Substitutions in a minibinder against a DUF559 domain-containing protein

The target is a DUF559 domain-containing protein from Pseudomonadota, possibly a single domain of it.

Target sequence: MFTPFHPDMKLKAKSLRKNMTEPEKKLWFGYLRYAKAKFLRQKPIESYIVDFYCSSKKLVIELDGDSHFLTQEAINKDLKRDKILQEKYEIKVLRFLNSEVVSNFDGVCEEIERWIK

Starting binder sequence: SVEEMFKEIARVVEEIGDPKEAGEELVRRIDESPFDFYEALLAFVSILFNLKAKGASPEVLKEIVDKSIKVLEKKGGEPQYIRTLELLLKHLQ

Folding the sequences together gives this model.
């Protein structure tokens, strides 16, 4: 399934793929590359760039840092984005903290496996 | 509107004063409302920020989150979005 995106997001996505955070690298190289379903990194969808995307399962995986929860506005913005992705493309968004990837990697992978089986 | 909901939440927290009592009353109002899952989730996020700003203890915030999750489950949303409240609770500690 193809999702449209703004052309300037392509350059941003390329830059983000070159500058992955350590938790993103751990999840990608430690699990998602080898998962039963194919994931893409830093996939642009409309005006958004999602961390990991599986087209066959319509599944987005997002890793959030602590600063994400500092304000109500930041949380509301993410919930609005997730609602748009769900309503427009039937995409489900699965979120994890960076600290969960670091400290409970197996649990994160088990949860993702339930969504891609 | 969502903006009117946010203003009403802040007003109720200020009027009642006691964070536990305010949280319980607001959860009841959301439970009884025609709000869908998304609107209820936004409301509970706002409630938690307002209760924390008024000095709610970790124990009160957890109690309100537990009640809010039951309301969200009743409204039939996807469980991964309930996780937003759990992560927020952890952050507000």
């Amino acid at each position: 399934m193809f999702t449209p995106f703004h052309p300037d997001m392509k350059l941003k996505a390329k830059s983000l793929r070159k500058n992955m955070t350590e938790p993103e690298k751990k999840l990608w190289f430690g699990y998602l590359r080898y998962a039963k379903a194919k994931f893409l990194r830093q996939k642009p969808i409309e005006s958004y760039i999602v961390d990991f995307y599986c087209s066959s399962k319509k599944l987005v995986i997002e890793l959030d840092g602590d600063s994400h929860f500092l304000t109500q506005e930041a949380i509301n913005k993410d919930l609005k984005r997730d609602k748009i992705l769900q309503e427009k493309y039937e995409i489900k968004v699965l979120r994890f903290l960076n600290s969960e990837v670091v400290s409970n990697f197996d649990g994160v992978c088990e949860e993702i496996e339930r969504w891609i089986k | 509107s969502v903006e009117e909901m946010f203003k009403e939440i802040a007003r109720v927290v200020e009027e009642i004063g006691d964070p536990k009592e305010a949280g319980e009353e607001l959860v009841r109002r959301i439970d009884e409302s025609p709000f869908d899952f998304y609107e209820a989730l936004l409301a509970f996020v706002s409630i938690l920020f307002n209760l924390k700003a008024k000095g709610a203890s970790p124990e009160v915030l957890k109690e309100i989150v537990d009640k809010s999750i039951k309301v969200l489950e009743k409204k039939g949303g996807e469980p991964q979005y309930i996780r937003t409240l759990e992560l927020l609770l952890k952050h507000l500690q």

All structures here are predicted, and every verdict on binding is computed from them rather than measured.

The first design makes V45→L in binder helix 3, where valine touches target I75. Assessed against the starting binder, its parent, it is predicted to underperform and is set aside. Leucine still meets I75, but binder T84 loses target L79, so the longer side chain may disturb the fit nearby.

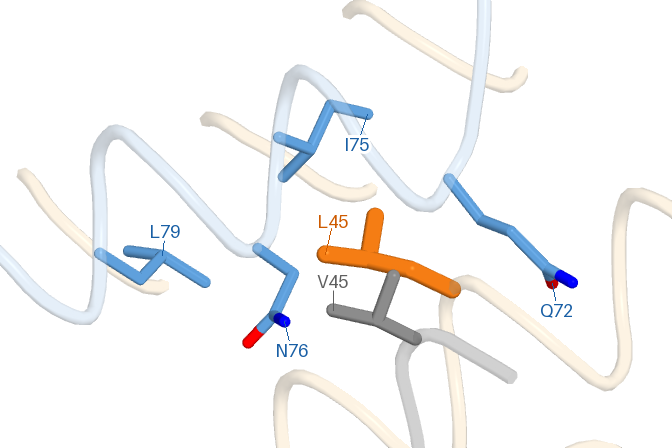
V45→L beside target Q72, I75, N76 and L79, with the old side chain gray, the new one orange and target residues blue. In every panel, a dashed line is a polar contact in that particular model; a bond that most other predictions lack is treated as absent in the text.

T84→K replaces a helix 5 threonine that rests against target L79. Predicted affinity worsens, and threonine stays. The lysine only grazes target D64 and R95, while binder F49 and L88 both lose target I75. A long, charged side chain probably fits poorly beside this nonpolar patch.

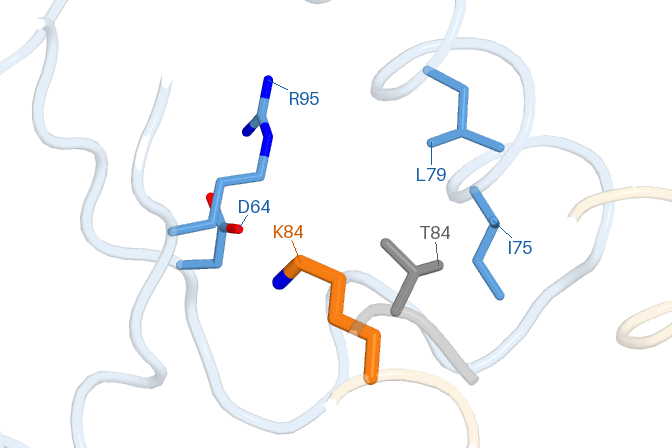
T84→K with target D64, I75, L79 and R95.

R83→W changes a helix 5 arginine that hydrogen-bonds to the backbone of target R95 and forms a salt bridge with target E100. It would seem to leave predicted affinity lower, and it is dropped. Tryptophan lies against target F96 but makes neither polar interaction, and the aromatic contact apparently cannot cover that loss.

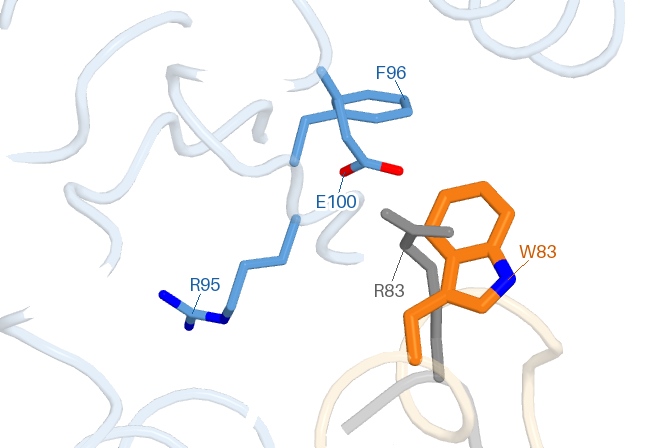
R83→W with target R95, F96 and E100.

Further along helix 5, H91→F replaces a histidine touching target F69 and L70. If it were made, binding would be expected to stay about the same, so the parent stands. Phenylalanine keeps both contacts and adds target D66, which suggests that either flat ring can serve here.

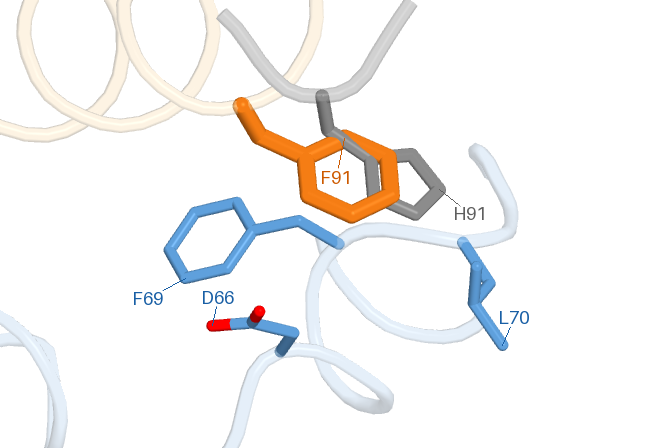
H91→F with target D66, F69 and L70.

The next design is F37→E/L87→I. In helix 3, F37 has no consistent contact with the target, while L87 in helix 5 meets target F69 and L97. The design is predicted to outperform the parent, and both substitutions are carried forward. E37 likewise finds no steady partner, and I87 adds target R95 to the leucine's contacts. Binder P79 now reaches target W115, and binder Q80 hydrogen-bonds to the backbone of target V93. Isoleucine may seat helix 5 better, or glutamate may suit a position outside the interface, but their effects cannot be separated.

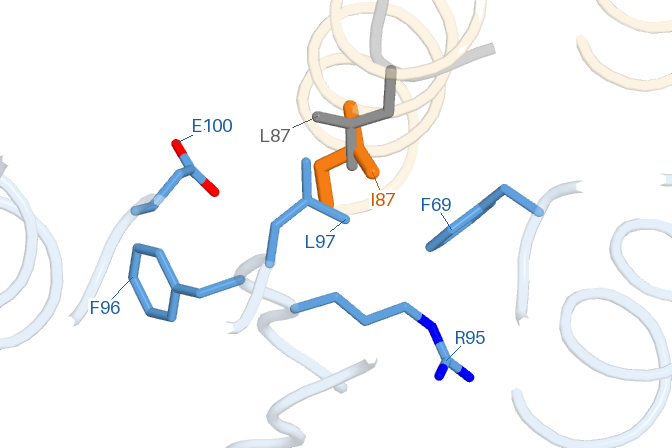
L87→I with target F69, R95, F96, L97 and E100.

Y38→P removes a helix 3 tyrosine that lies across target L79 and K83. Computed affinity falls, and the substitution is not kept. Proline holds only K83, and binder F49 loses target L70, although binder E39 gains a salt bridge to K83. The missing ring is a likely cause, and proline's constrained backbone may also alter the helix.

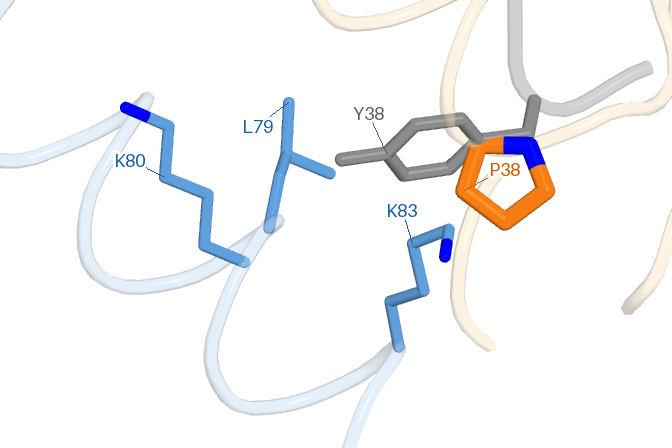
Y38→P with target L79, K80 and K83.

L41→A shortens a helix 3 side chain in contact with target L79. This would seem to leave predicted affinity higher, and the design becomes the parent. Alanine hardly reaches L79, but binder Y38 gains target K80 and binder L42 gains target N76. Removing bulk plausibly lets these neighbors settle closer to the target helix.

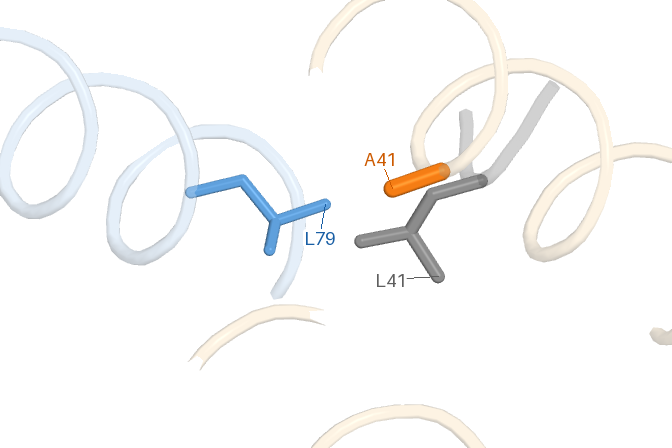
L41→A with target L79.

Y81→F/I87→E alters two helix 5 residues: Y81 touches target L79, and I87 touches target F69, R95 and L97. If both were made, binding would be expected to suffer badly, so neither is kept. F81 retains L79, while E87 stays against F69 and L97 but loses R95. The backbone-to-backbone hydrogen bond between binder Q80 and target V93 also goes. Placing a charge against two hydrophobic residues seems the likelier fault, though the lost tyrosine hydroxyl may contribute.

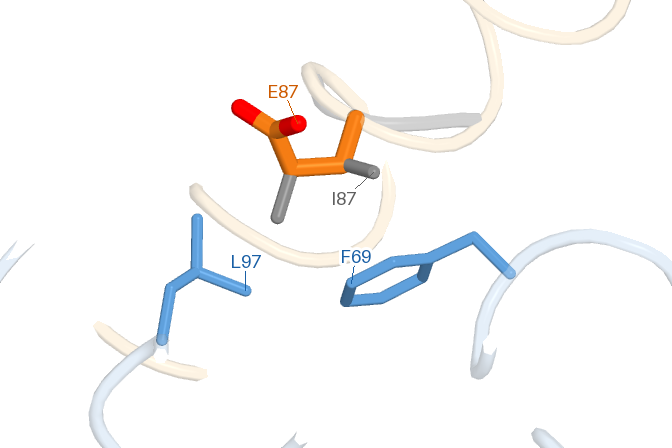
I87→E with target F69 and L97, the old binder laid onto the new pose.

A41→W/Y81→W puts tryptophans at two positions facing target L79, which A41 brushes and Y81 contacts more fully. The design is predicted to underperform the parent by a wide margin and is discarded. It cannot be placed reliably on the target, so there are no new contacts to read. Crowding around L79 is a reasonable guess, but this pair alone does not assign it to either ring.

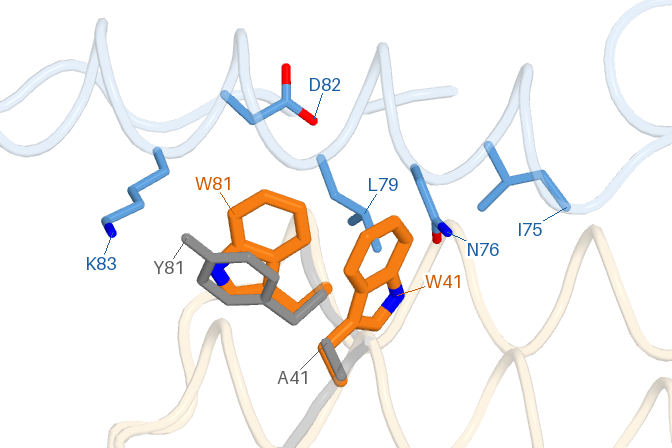
A41→W/Y81→W laid onto the parent's pose, with target I75, N76, L79, D82 and K83.

V45→L returns, now in a parent carrying A41, with the valine still against target I75. Modelled affinity worsens, and valine stays. Leucine reaches both I75 and target L79, but binder L88 loses I75. In both backgrounds a helix 5 residue gives up a contact, which suggests that extra bulk at 45 comes at its neighbors' expense.

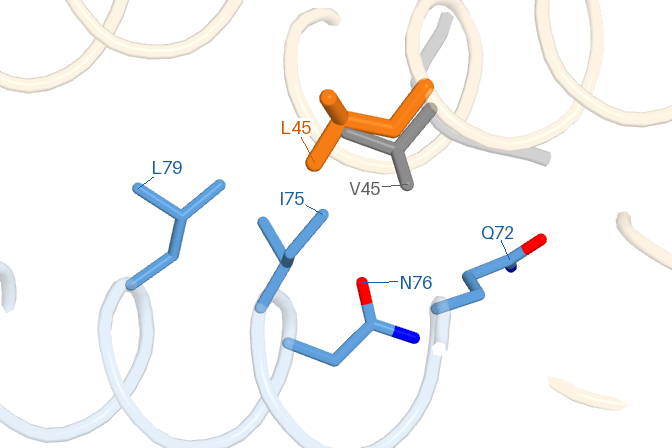
V45→L with target Q72, I75, N76 and L79.

A41→Y/F49→S changes the alanine near target L79 and a helix 3 phenylalanine that covers target L70, T71, Q72 and I75. The pair appears to leave predicted affinity far lower and is dropped. No trustworthy bound arrangement emerges. Tyrosine may crowd the interface, and serine may leave the phenylalanine's patch uncovered; either or both could be responsible.

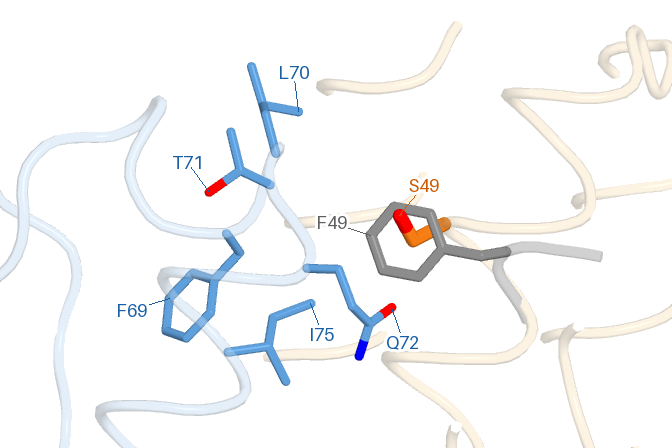
F49→S with target F69, L70, T71, Q72 and I75.

A41→G/L42→F changes adjacent helix 3 residues, with A41 just reaching target L79 and L42 lying against target N76 and L79. Were this pair made, binding would be expected to weaken severely, so the parent stands. Glycine still skims L79 and F42 adds target K80, but binder P79 loses target K92, and binder Q80 loses target D82 and its backbone pairing with target V93. The ring may shift the binder, or glycine may destabilize the helix.

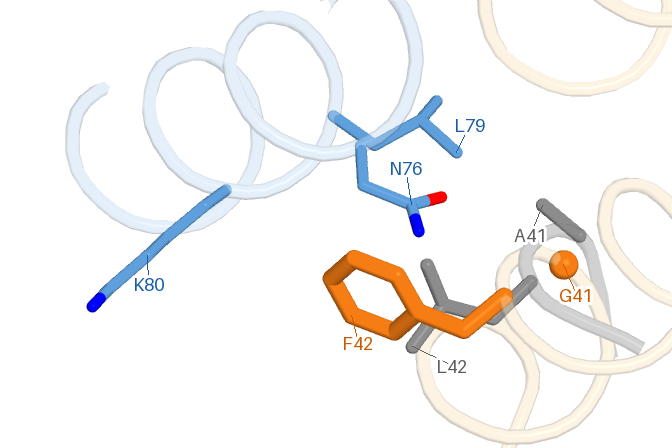
A41→G/L42→F with target N76, L79 and K80.

E78→Q neutralizes a glutamate in the loop before helix 5 that forms a salt bridge with target K92. The design is predicted to perform like the parent and is not adopted. Glutamine hydrogen-bonds to K92 and touches target Q86, which also gains a hydrogen bond with binder Q80. The charge seems dispensable when other contacts replace it.

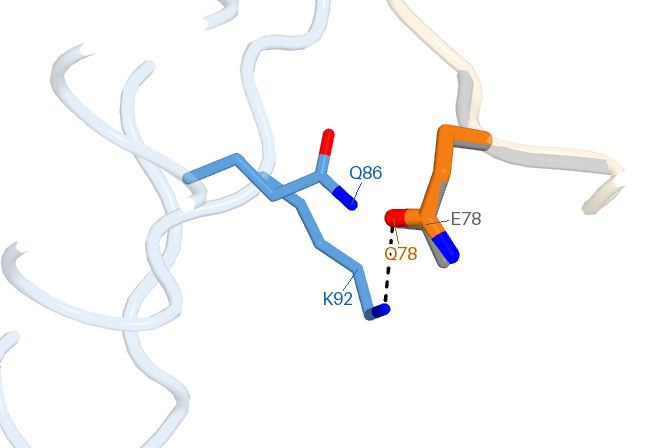
E78→Q with target Q86 and K92.

E78→Y exchanges the same partner of target K92 for an aromatic residue. Predicted affinity declines, and the parent is unchanged. Tyrosine lies against target Q86 and K92 and hydrogen-bonds to the backbone of target I91. However, binder P79 loses K92, and binder Q80 loses its hydrogen bonds to target V93. Accommodating the ring probably displaces the start of helix 5.

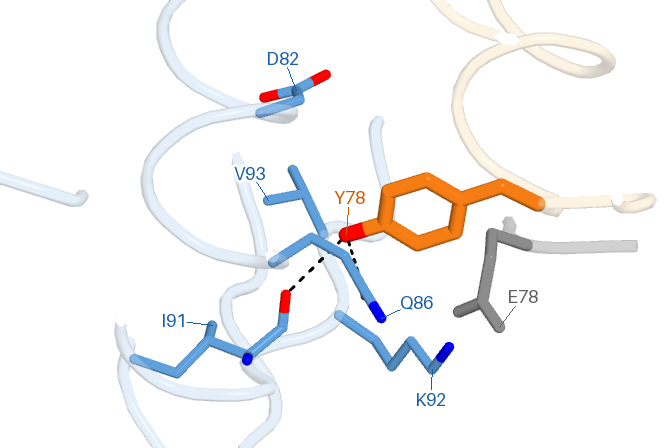
E78→Y with target D82, Q86, I91, K92 and V93.

Y38→Q/L42→A trims two helix 3 residues: Y38 spans target L79, K80 and K83, and L42 meets target N76 and L79. It would seem to leave computed affinity much lower, and neither substitution is kept. Q38 holds only L79, which A42 scarcely reaches. A new salt bridge from binder D36 to target K83 apparently cannot replace the lost packing, though each substitution's share is unknown.

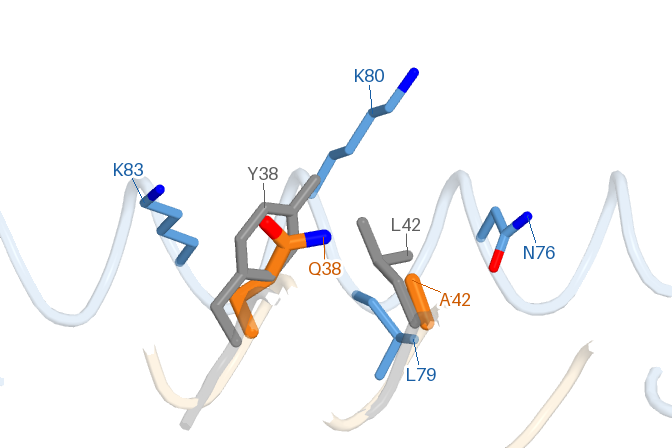
Y38→Q/L42→A with target N76, L79, K80 and K83.

A41→W now comes alone, replacing the alanine that lightly touches target L79. If it were made, binding would be expected to be greatly compromised, so alanine stays. The binder has no dependable placement on the target. This substitution is thus sufficient for a large predicted loss without Y81→W, most likely because the gap has no room for a big ring.

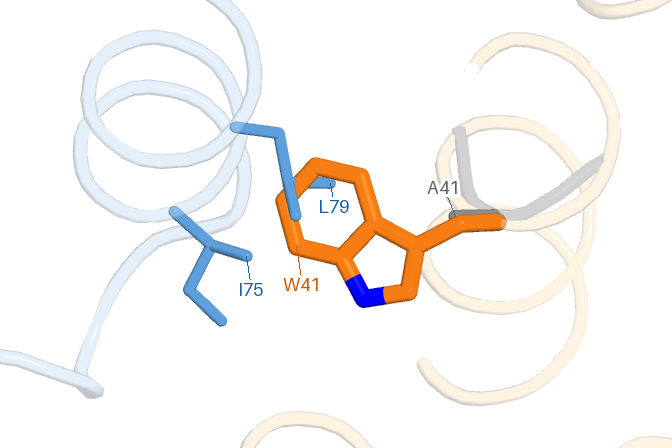
A41→W laid onto the parent's pose, with target I75 and L79.

E78→L puts an aliphatic side chain in place of the glutamate paired with target K92. The design is predicted to outperform the parent and replaces it. Leucine rests against target Q86 and K92, and binder Q80 keeps its hydrogen bonds to target V93. Leucine probably covers the nonpolar stems of Q86 and K92 better than glutamate or glutamine does, without the disruption seen with tyrosine.

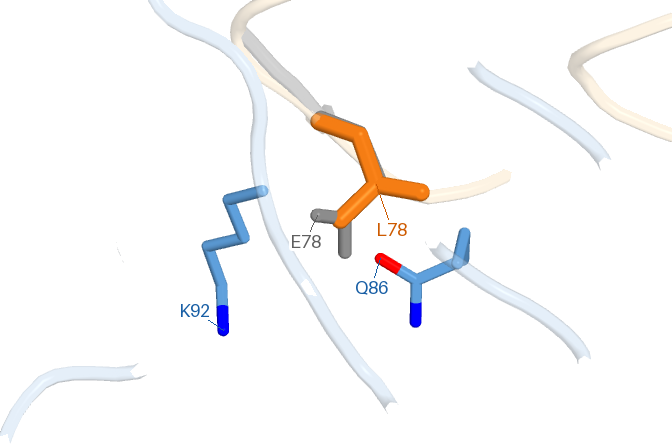
E78→L with target Q86 and K92.

F49→Y adds a hydroxyl to the helix 3 ring that contacts target T71, Q72 and I75. Modelled affinity worsens, and phenylalanine stays. Tyrosine hydrogen-bonds to the backbone of target F69 but leaves T71. Further away, binder L78 loses target K92 and binder Q80 loses its backbone pairing with target V93. Satisfying the hydroxyl may tilt the binder away from those contacts.

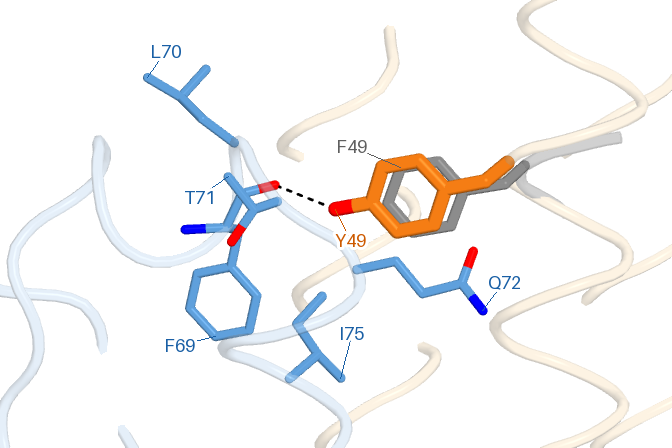
F49→Y with target F69, L70, T71, Q72 and I75.

The best design overall carries F37→E/L41→A/E78→L/L87→I. It is predicted to bind far better than the starting binder, and its interface is modelled with confidence.

Final binder sequence: SVEEMFKEIARVVEEIGDPKEAGEELVRRIDESPFDEYEAALAFVSILFNLKAKGASPEVLKEIVDKSIKVLEKKGGLPQYIRTLEILLKHLQ

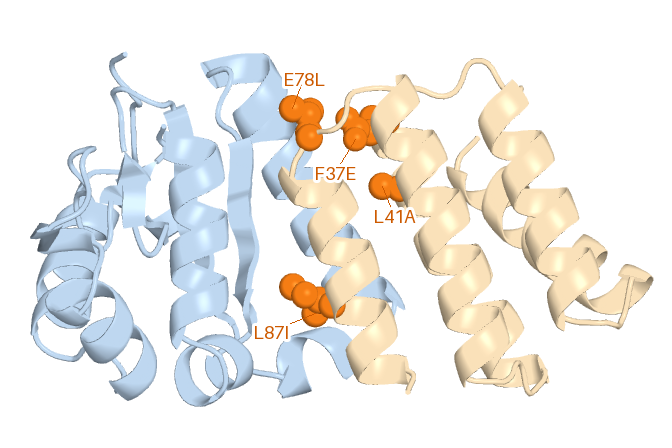
The final complex, with the target pale blue, the binder pale orange and the side chains of F37→E/L41→A/E78→L/L87→I as orange spheres.

The predictions favor a binder that fits closely around I75 and L79 on the target helix. Binder Y38, L42, V45 and F49 cover that region from helix 3, joined by Y81, T84 and L88 from helix 5. Size appears critical: alanine is preferred to leucine or tryptophan at 41, valine to leucine at 45, and phenylalanine to tyrosine at 49. A broad ring at 38 and leucine at 42 look worth keeping, although the evidence at 42 comes only from paired substitutions.

Along the target strand from K92 to L97, the predictions favor polar anchors flanked by nonpolar contacts. Binder Q80 hydrogen-bonds to the backbone of target V93, and binder R83 engages target E100 and the backbone of target R95. At one end, leucine is the best residue tried at binder position 78. At the other, binder I87, favored together with E37, supplies a hydrophobic contact with target F69 and L97, and binder position 91 accepts histidine or phenylalanine.

The predictions argue against large rings at binder position 41, proline at 38, tyrosine at 78, tryptophan at 83, lysine at 84 and, less certainly, a negative charge at 87. They also discourage gaining a local contact at the cost of the backbone pairing between binder Q80 and target V93, since every design that loses it is predicted to bind worse than its parent.